# Side-chain chemistry at a nanobody interface with an AgmX/PglI domain

A surface rich in arginine and lysine poses a double problem: its charges need partners to replace the water they lose on binding, while the nonpolar patches between them need close cover. Such a surface is formed by a helix and a neighbouring strand of the AgmX/PglI C-terminal domain-containing protein from Marinobacter. The binder here is a 115-residue nanobody, numbered sequentially along its chain. All structures are computed, and every outcome is a prediction from a modelled interface rather than a measurement.

Target: MQPALRGSITPELVIEKNGTVSRCSIAESTLNEPKLEARICNRLRLVNFGAVSGVTQTVIRYPIELLPG

Starting nanobody: QVQLQESGGGLVQAGGSLRLSCAASGSISSLNIMTWYRQAPGKQREWVATMGDEGFIRYASSVEGRFTLSRDNAKNTVYLQMNSLKPEDTAVYYCNLDDLDGEYWGQGTQVTVSS

All substitutions are in the binder, and each variant is built on and compared with the running best, initially the starting design.

## The charged and nonpolar faces of the helix

The pair N96->D and D98->N in CDR3 is worth a look, because it is predicted to impair binding. Originally, binder N96 hydrogen-bonds to target K35, while binder D98 lies against K35 and forms a salt bridge with target R39. The exchange preserves net charge but yields no reliable pose, suggesting that the placement of the acid matters.

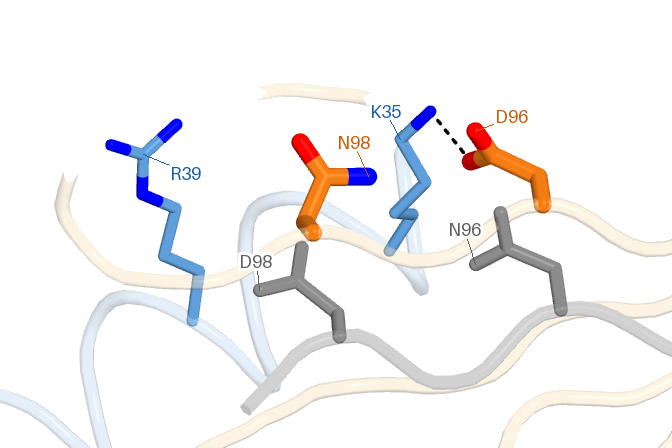
N96->D and D98->N beside target K35 and R39, with old side chains gray, new ones orange and target residues blue. Throughout, dashed lines are the polar contacts of just the one model drawn; some don't hold up in repeat predictions, and the text doesn't count them.

The variant with L31->R in CDR1 and F56->W in CDR2 may well bind less tightly than the running best in the model. Binder L31 covers target N42, R45 and L46, and binder F56 covers target I26, P34, E37 and A38. No dependable pose emerges; repulsion from target R45 and crowding by the larger ring are both plausible causes.

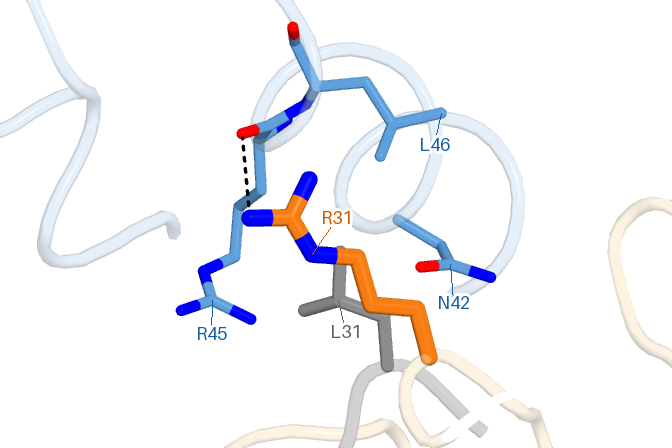
L31->R beside target N42, R45 and L46.

E54->D and R58->I in CDR2, with L100->Y in CDR3: a worse predicted binder. Binder E54 only grazes the target strand and R45, whereas binder R58 rests on target P34 and binder L100 on target L46. The variant cannot be placed with confidence, so contacts do not explain the loss.

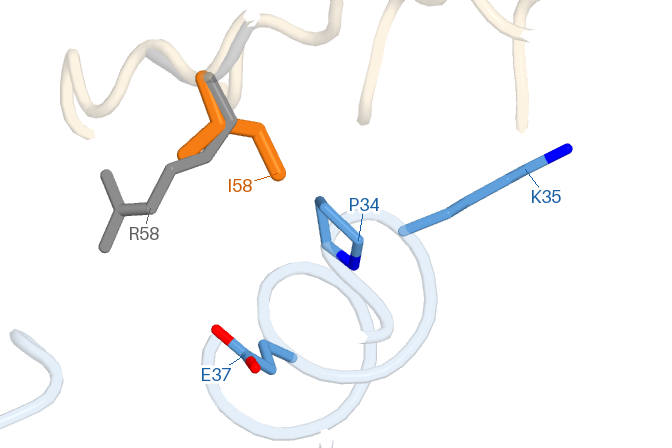
R58->I, laid onto the earlier pose, near target P34, K35 and E37.

## CDR2 and its neighbouring loops

With G52->L and E54->A under evaluation, the result is predicted to bind about as tightly as the running best. Leucine reaches target N42, where glycine had no stable contact, and binder F56 gains target C41. Alanine gives up the glutamate's marginal contacts. The effects may be small or may cancel, and neither substitution is kept.

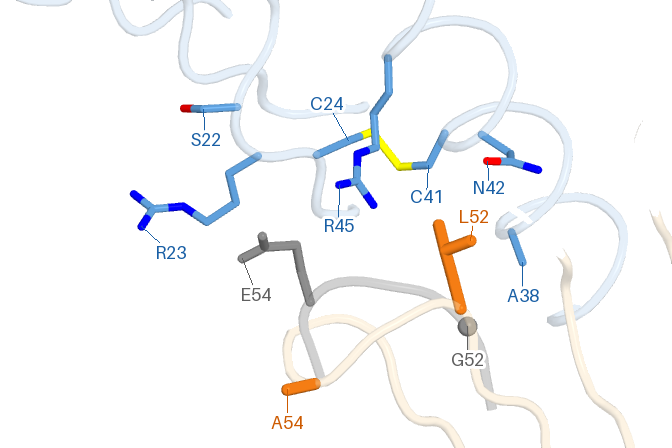
G52->L and E54->A among target S22, R23, C24, A38, C41, N42 and R45.

Predicted binding after I33->F and F56->Y is weaker. Binder I33, in CDR1, sits against target A38 and R39, and binder F56 also touches A38. Enlarging both may overfill this stretch of helix, although no trustworthy pose is available to show it.

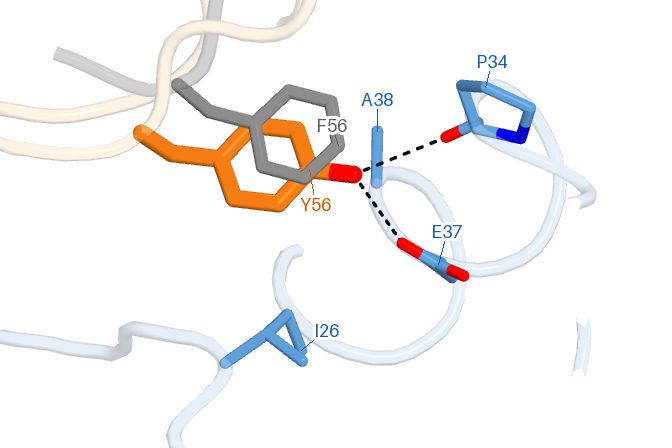
F56->Y near target I26, P34, E37 and A38.

With D53->S and D98->E, the modelled complex seems more tightly bound. Binder position 53 trades a salt bridge with target R45 for a hydrogen bond to target N42. Glutamate, one methylene longer than aspartate, now pairs with both target K35 and R39. Binder E54 and F56 also form backbone hydrogen bonds with target C24, and F56 gains target C41, while binder R58 leaves target P34. The extra reach is an attractive explanation, though it is not isolated. Both substitutions enter the running best.

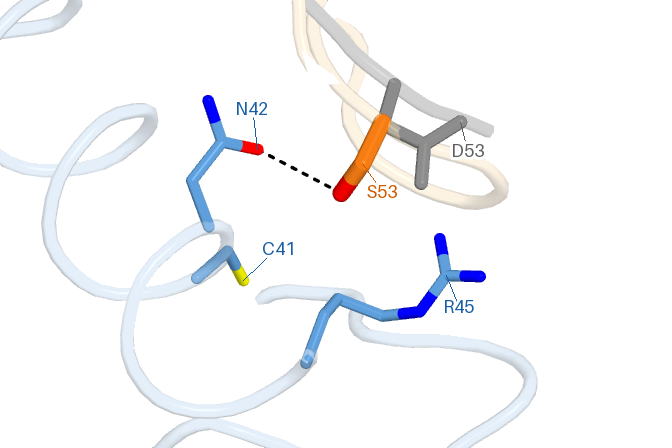
D53->S beside target C41, N42 and R45.

The pair L31->Y and G55->Y merits attention, because it is predicted to improve binding. Binder Y31 retains the backbone hydrogen bond to target N42 and the packing on target R45 and L46. Binder Y55 lies against target R23, which glycine only brushed. Aromatic rings suit arginine's flat guanidinium group, which may explain the gain. The backbones of binder S30 and N32 gain hydrogen bonds to target R45 and N42 respectively, while binder S53 loses N42 and binder E54 loses R23. Both tyrosines are carried forward.

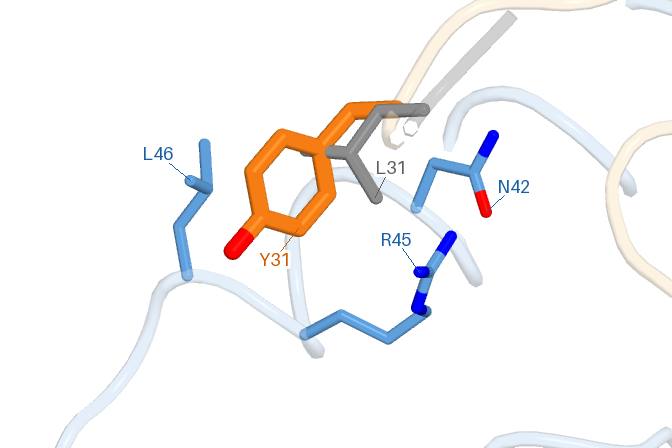
L31->Y beside target N42, R45 and L46.

The variant combining G52->I, S53->D and R58->K may well bind more tightly than the running best, by prediction. Binder I52 replaces glycine's backbone hydrogen bond to target N42 with packing on target A38 and N42. Binder K58 forms a salt bridge with target E37, which arginine scarcely reached. The restored D53 only skims target R45, so the added packing and ion pair are the likelier contributors. All three substitutions join the running best.

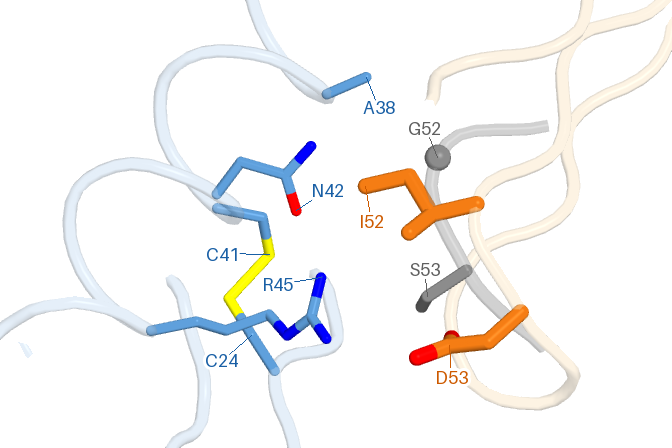
G52->I and S53->D among target C24, A38, C41, N42 and R45.

## The aromatic positions and their surroundings

Y31->F, T35->A and F56->L: a much worse predicted binder. Binder F31 still covers target R45 and L46 but no longer packs against N42, and binder S30 loses its hydrogen bond to R45. Alanine removes a faint contact with target K35. Binder L56 retains target I26, A38 and C41 but loses E37. Smaller side chains may cover the helix less well, though the contact changes look modest for so large a loss.

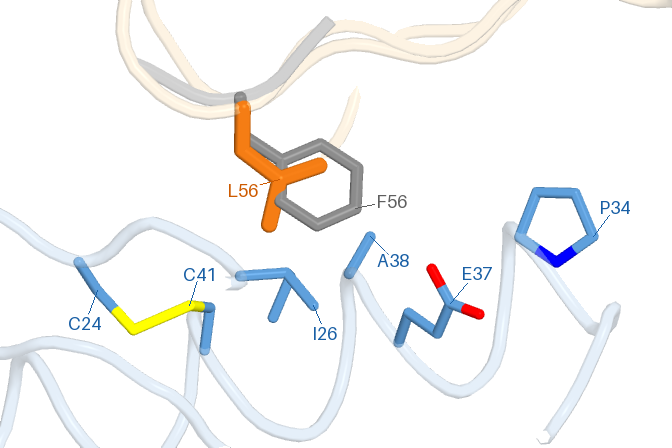
F56->L among target C24, I26, P34, E37, A38 and C41.

When I33->E, Y55->F and F56->Y are evaluated together, the predicted result is a far looser binder than the running best. Binder E33 gains a salt bridge with target K35 and a hydrogen bond to N42 but stops packing on R39. Binder Y56 hydrogen-bonds to target E37 and the P34 backbone but leaves C41. Binder F55 lacks the hydrogen bond that Y55 makes to target R23 in the running best, and the backbone bonds from binder S30 and Y31 disappear. The new polar contacts may fail to repay these losses and the cost of shedding water.

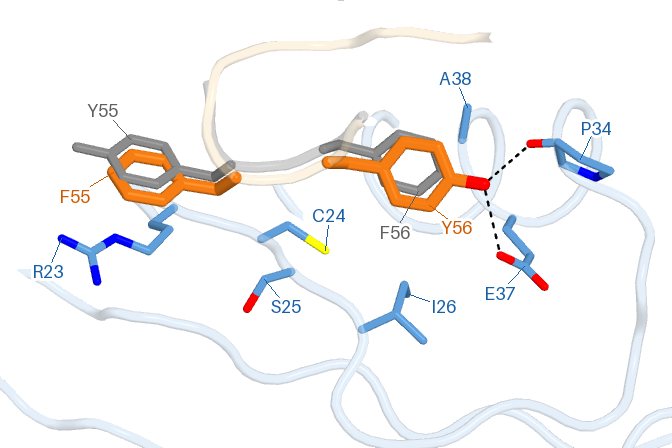
F56->Y and Y55->F among target R23, C24, S25, I26, P34, E37 and A38.

Computed binding after I52->L and Y55->S is much weaker. Leucine keeps target A38 and N42 and adds C41. Serine still touches target R23 but hydrogen-bonds to the target C24 backbone instead. Since leucine at binder position 52 was tolerated in an earlier variant, loss of the tyrosine is the more likely cause.

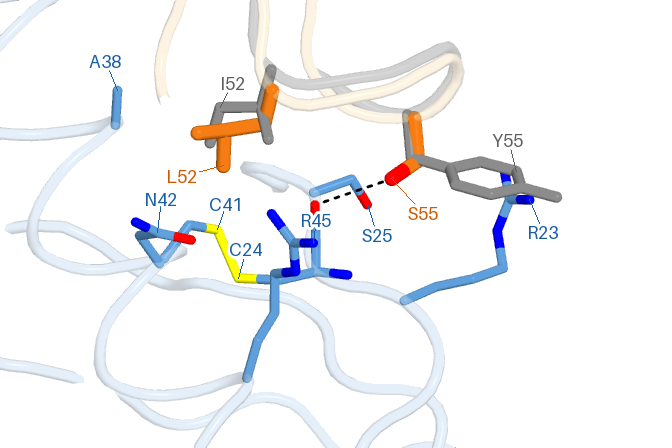
I52->L and Y55->S among target R23, C24, S25, A38, C41, N42 and R45.

With Y55->L, E98->R and E103->R, the modelled complex seems far more loosely bound. Binder E98 pairs with target K35 and R39, and binder E103 with K35, so the arginines presumably turn attraction into repulsion. Leucine also cannot reproduce tyrosine's hydrogen bond to target R23. No credible pose remains to separate these effects.

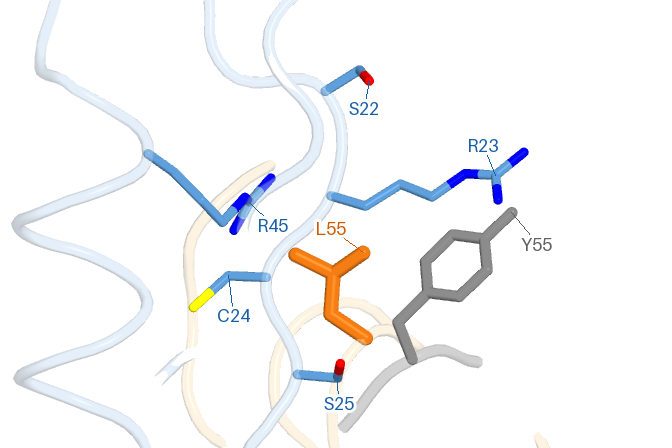
Y55->L, laid onto the earlier pose, near target S22, R23, C24, S25 and R45.

## CDR1 and CDR2 across the helix and strand

The double reversion Y31->L and Y55->G deserves a look, because it is predicted to impair binding severely. Binder L31 keeps target R45 and L46 but loses N42, binder S30 releases R45, and binder G55 hardly reaches the target strand. This supports the value of the tyrosines as a pair, without dividing the credit.

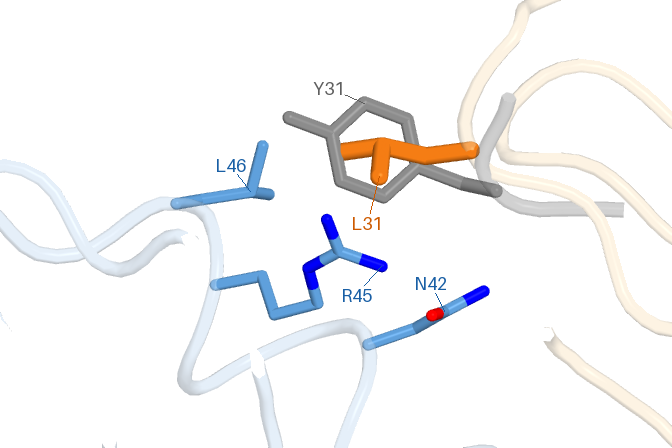
Y31->L beside target N42, R45 and L46.

The variant with S30->N, Y31->L and D53->G may well bind far less tightly than the running best in the model. The nanobody adopts a different pose. Binder N30 meets target A4 instead of R45, binder L31 leaves target N42, R45 and L46 for L5, L36 and L66, and binder G53 grazes target L66 rather than R45. The shift suggests that the original residues collectively help hold the binder in place.

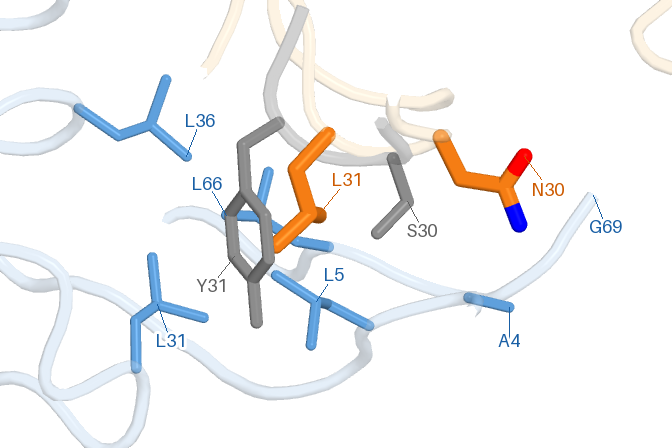
Y31->L and S30->N, with the old binder laid onto the new pose, near target A4, L5, L31, L36, L66 and G69.

I52->T and Y55->I: a far worse binder by prediction. Binder T52 still contacts target A38 and N42, but with a smaller, more polar side chain. Binder I55 touches target R23, C24 and R45 yet offers neither a ring nor a hydroxyl to R23. Wider contact apparently does not compensate for the changed chemistry.

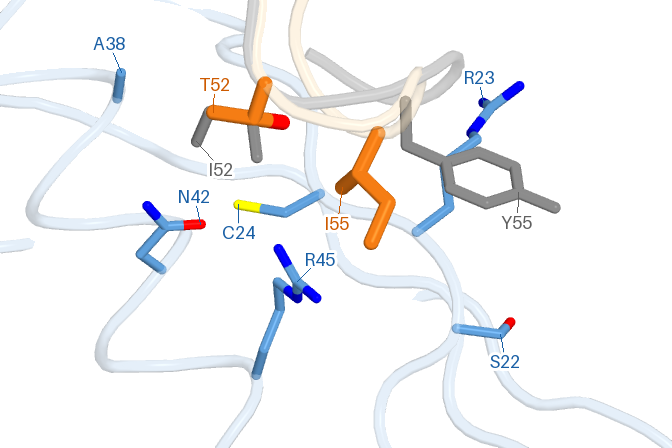
Y55->I and I52->T, with the old binder laid onto the new pose, near target S22, R23, C24, A38, N42 and R45.

Evaluating Y31->G with I33->Y gives a looser predicted binder than the running best. Glycine keeps the backbone hydrogen bond to target N42 but gives up packing on N42, R45 and L46. Binder Y33 extends beyond target A38 and R39 to K35 and N42, while binder E98 stops packing on R39 and binder S30 loses R45. The new ring seemingly cannot make up for the one removed.

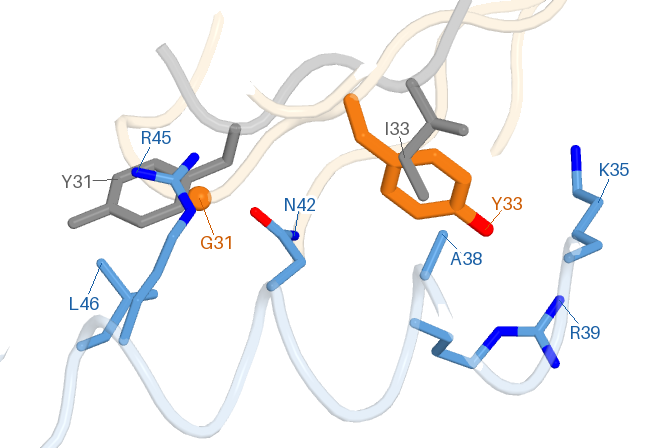
I33->Y and Y31->G along target K35, A38, R39, N42, R45 and L46.

Predicted binding after I33->Y and F56->I is much weaker. The first adds bulk against target A38 and R39, and the second removes the ring spanning target I26, E37, A38 and C41. A poorer fit is plausible, but the pose is too uncertain to confirm it.

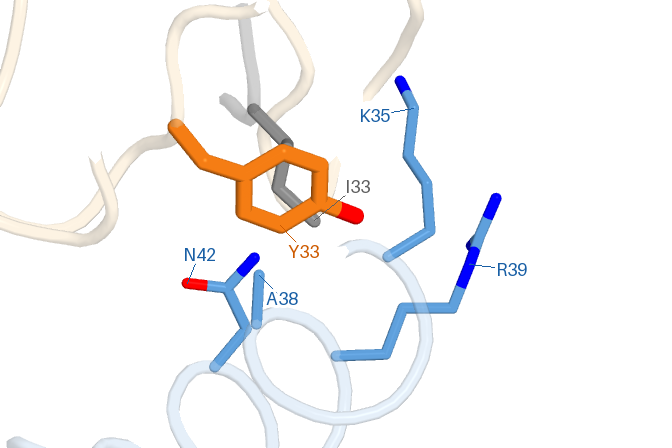
I33->Y near target K35, A38, R39 and N42.

## What the target asks of a binder

The best design carries L31->Y, G52->I, G55->Y, R58->K and D98->E, with position 53 back at aspartate. Its interface is modelled with confidence, and it is predicted to bind far better than the starting nanobody.

Final nanobody: QVQLQESGGGLVQAGGSLRLSCAASGSISSYNIMTWYRQAPGKQREWVATMIDEYFIKYASSVEGRFTLSRDNAKNTVYLQMNSLKPEDTAVYYCNLEDLDGEYWGQGTQVTVSS

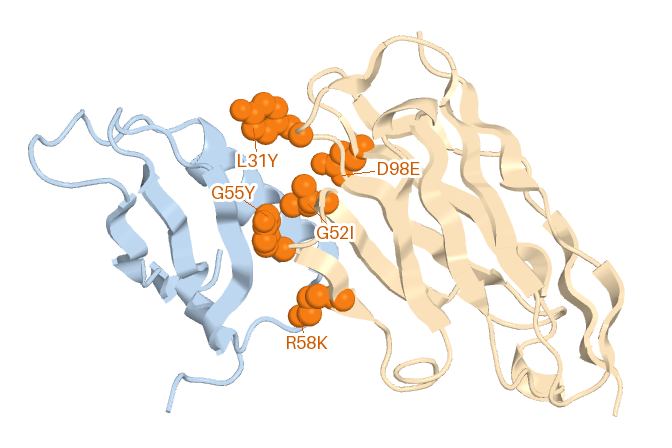
The final complex, with the target pale blue, the binder pale orange and side chains differing from the start as orange spheres.

Because substitutions always come in groups, preferences at single positions remain inferences. The predictions favor tyrosines at binder positions 31 and 55, the first over target N42, R45 and L46 and the second packed and hydrogen-bonded against target R23. Between them, they favor a nonpolar core: binder I33 and I52 around target A38, and binder F56 across target I26, E37, A38 and C41. Binder W47 on target P34 and the S30 backbone bond to target R45 complete the cover. Charges are best matched locally, with binder E98 reaching target K35 and R39, binder E103 and N96 meeting K35, and binder K58 paired with target E37.

The predictions argue against positive charge facing target K35 and R39, bulky or charged replacements for binder I33, and any tested replacement for binder Y31, Y55 or F56, even one that adds hydrogen bonds.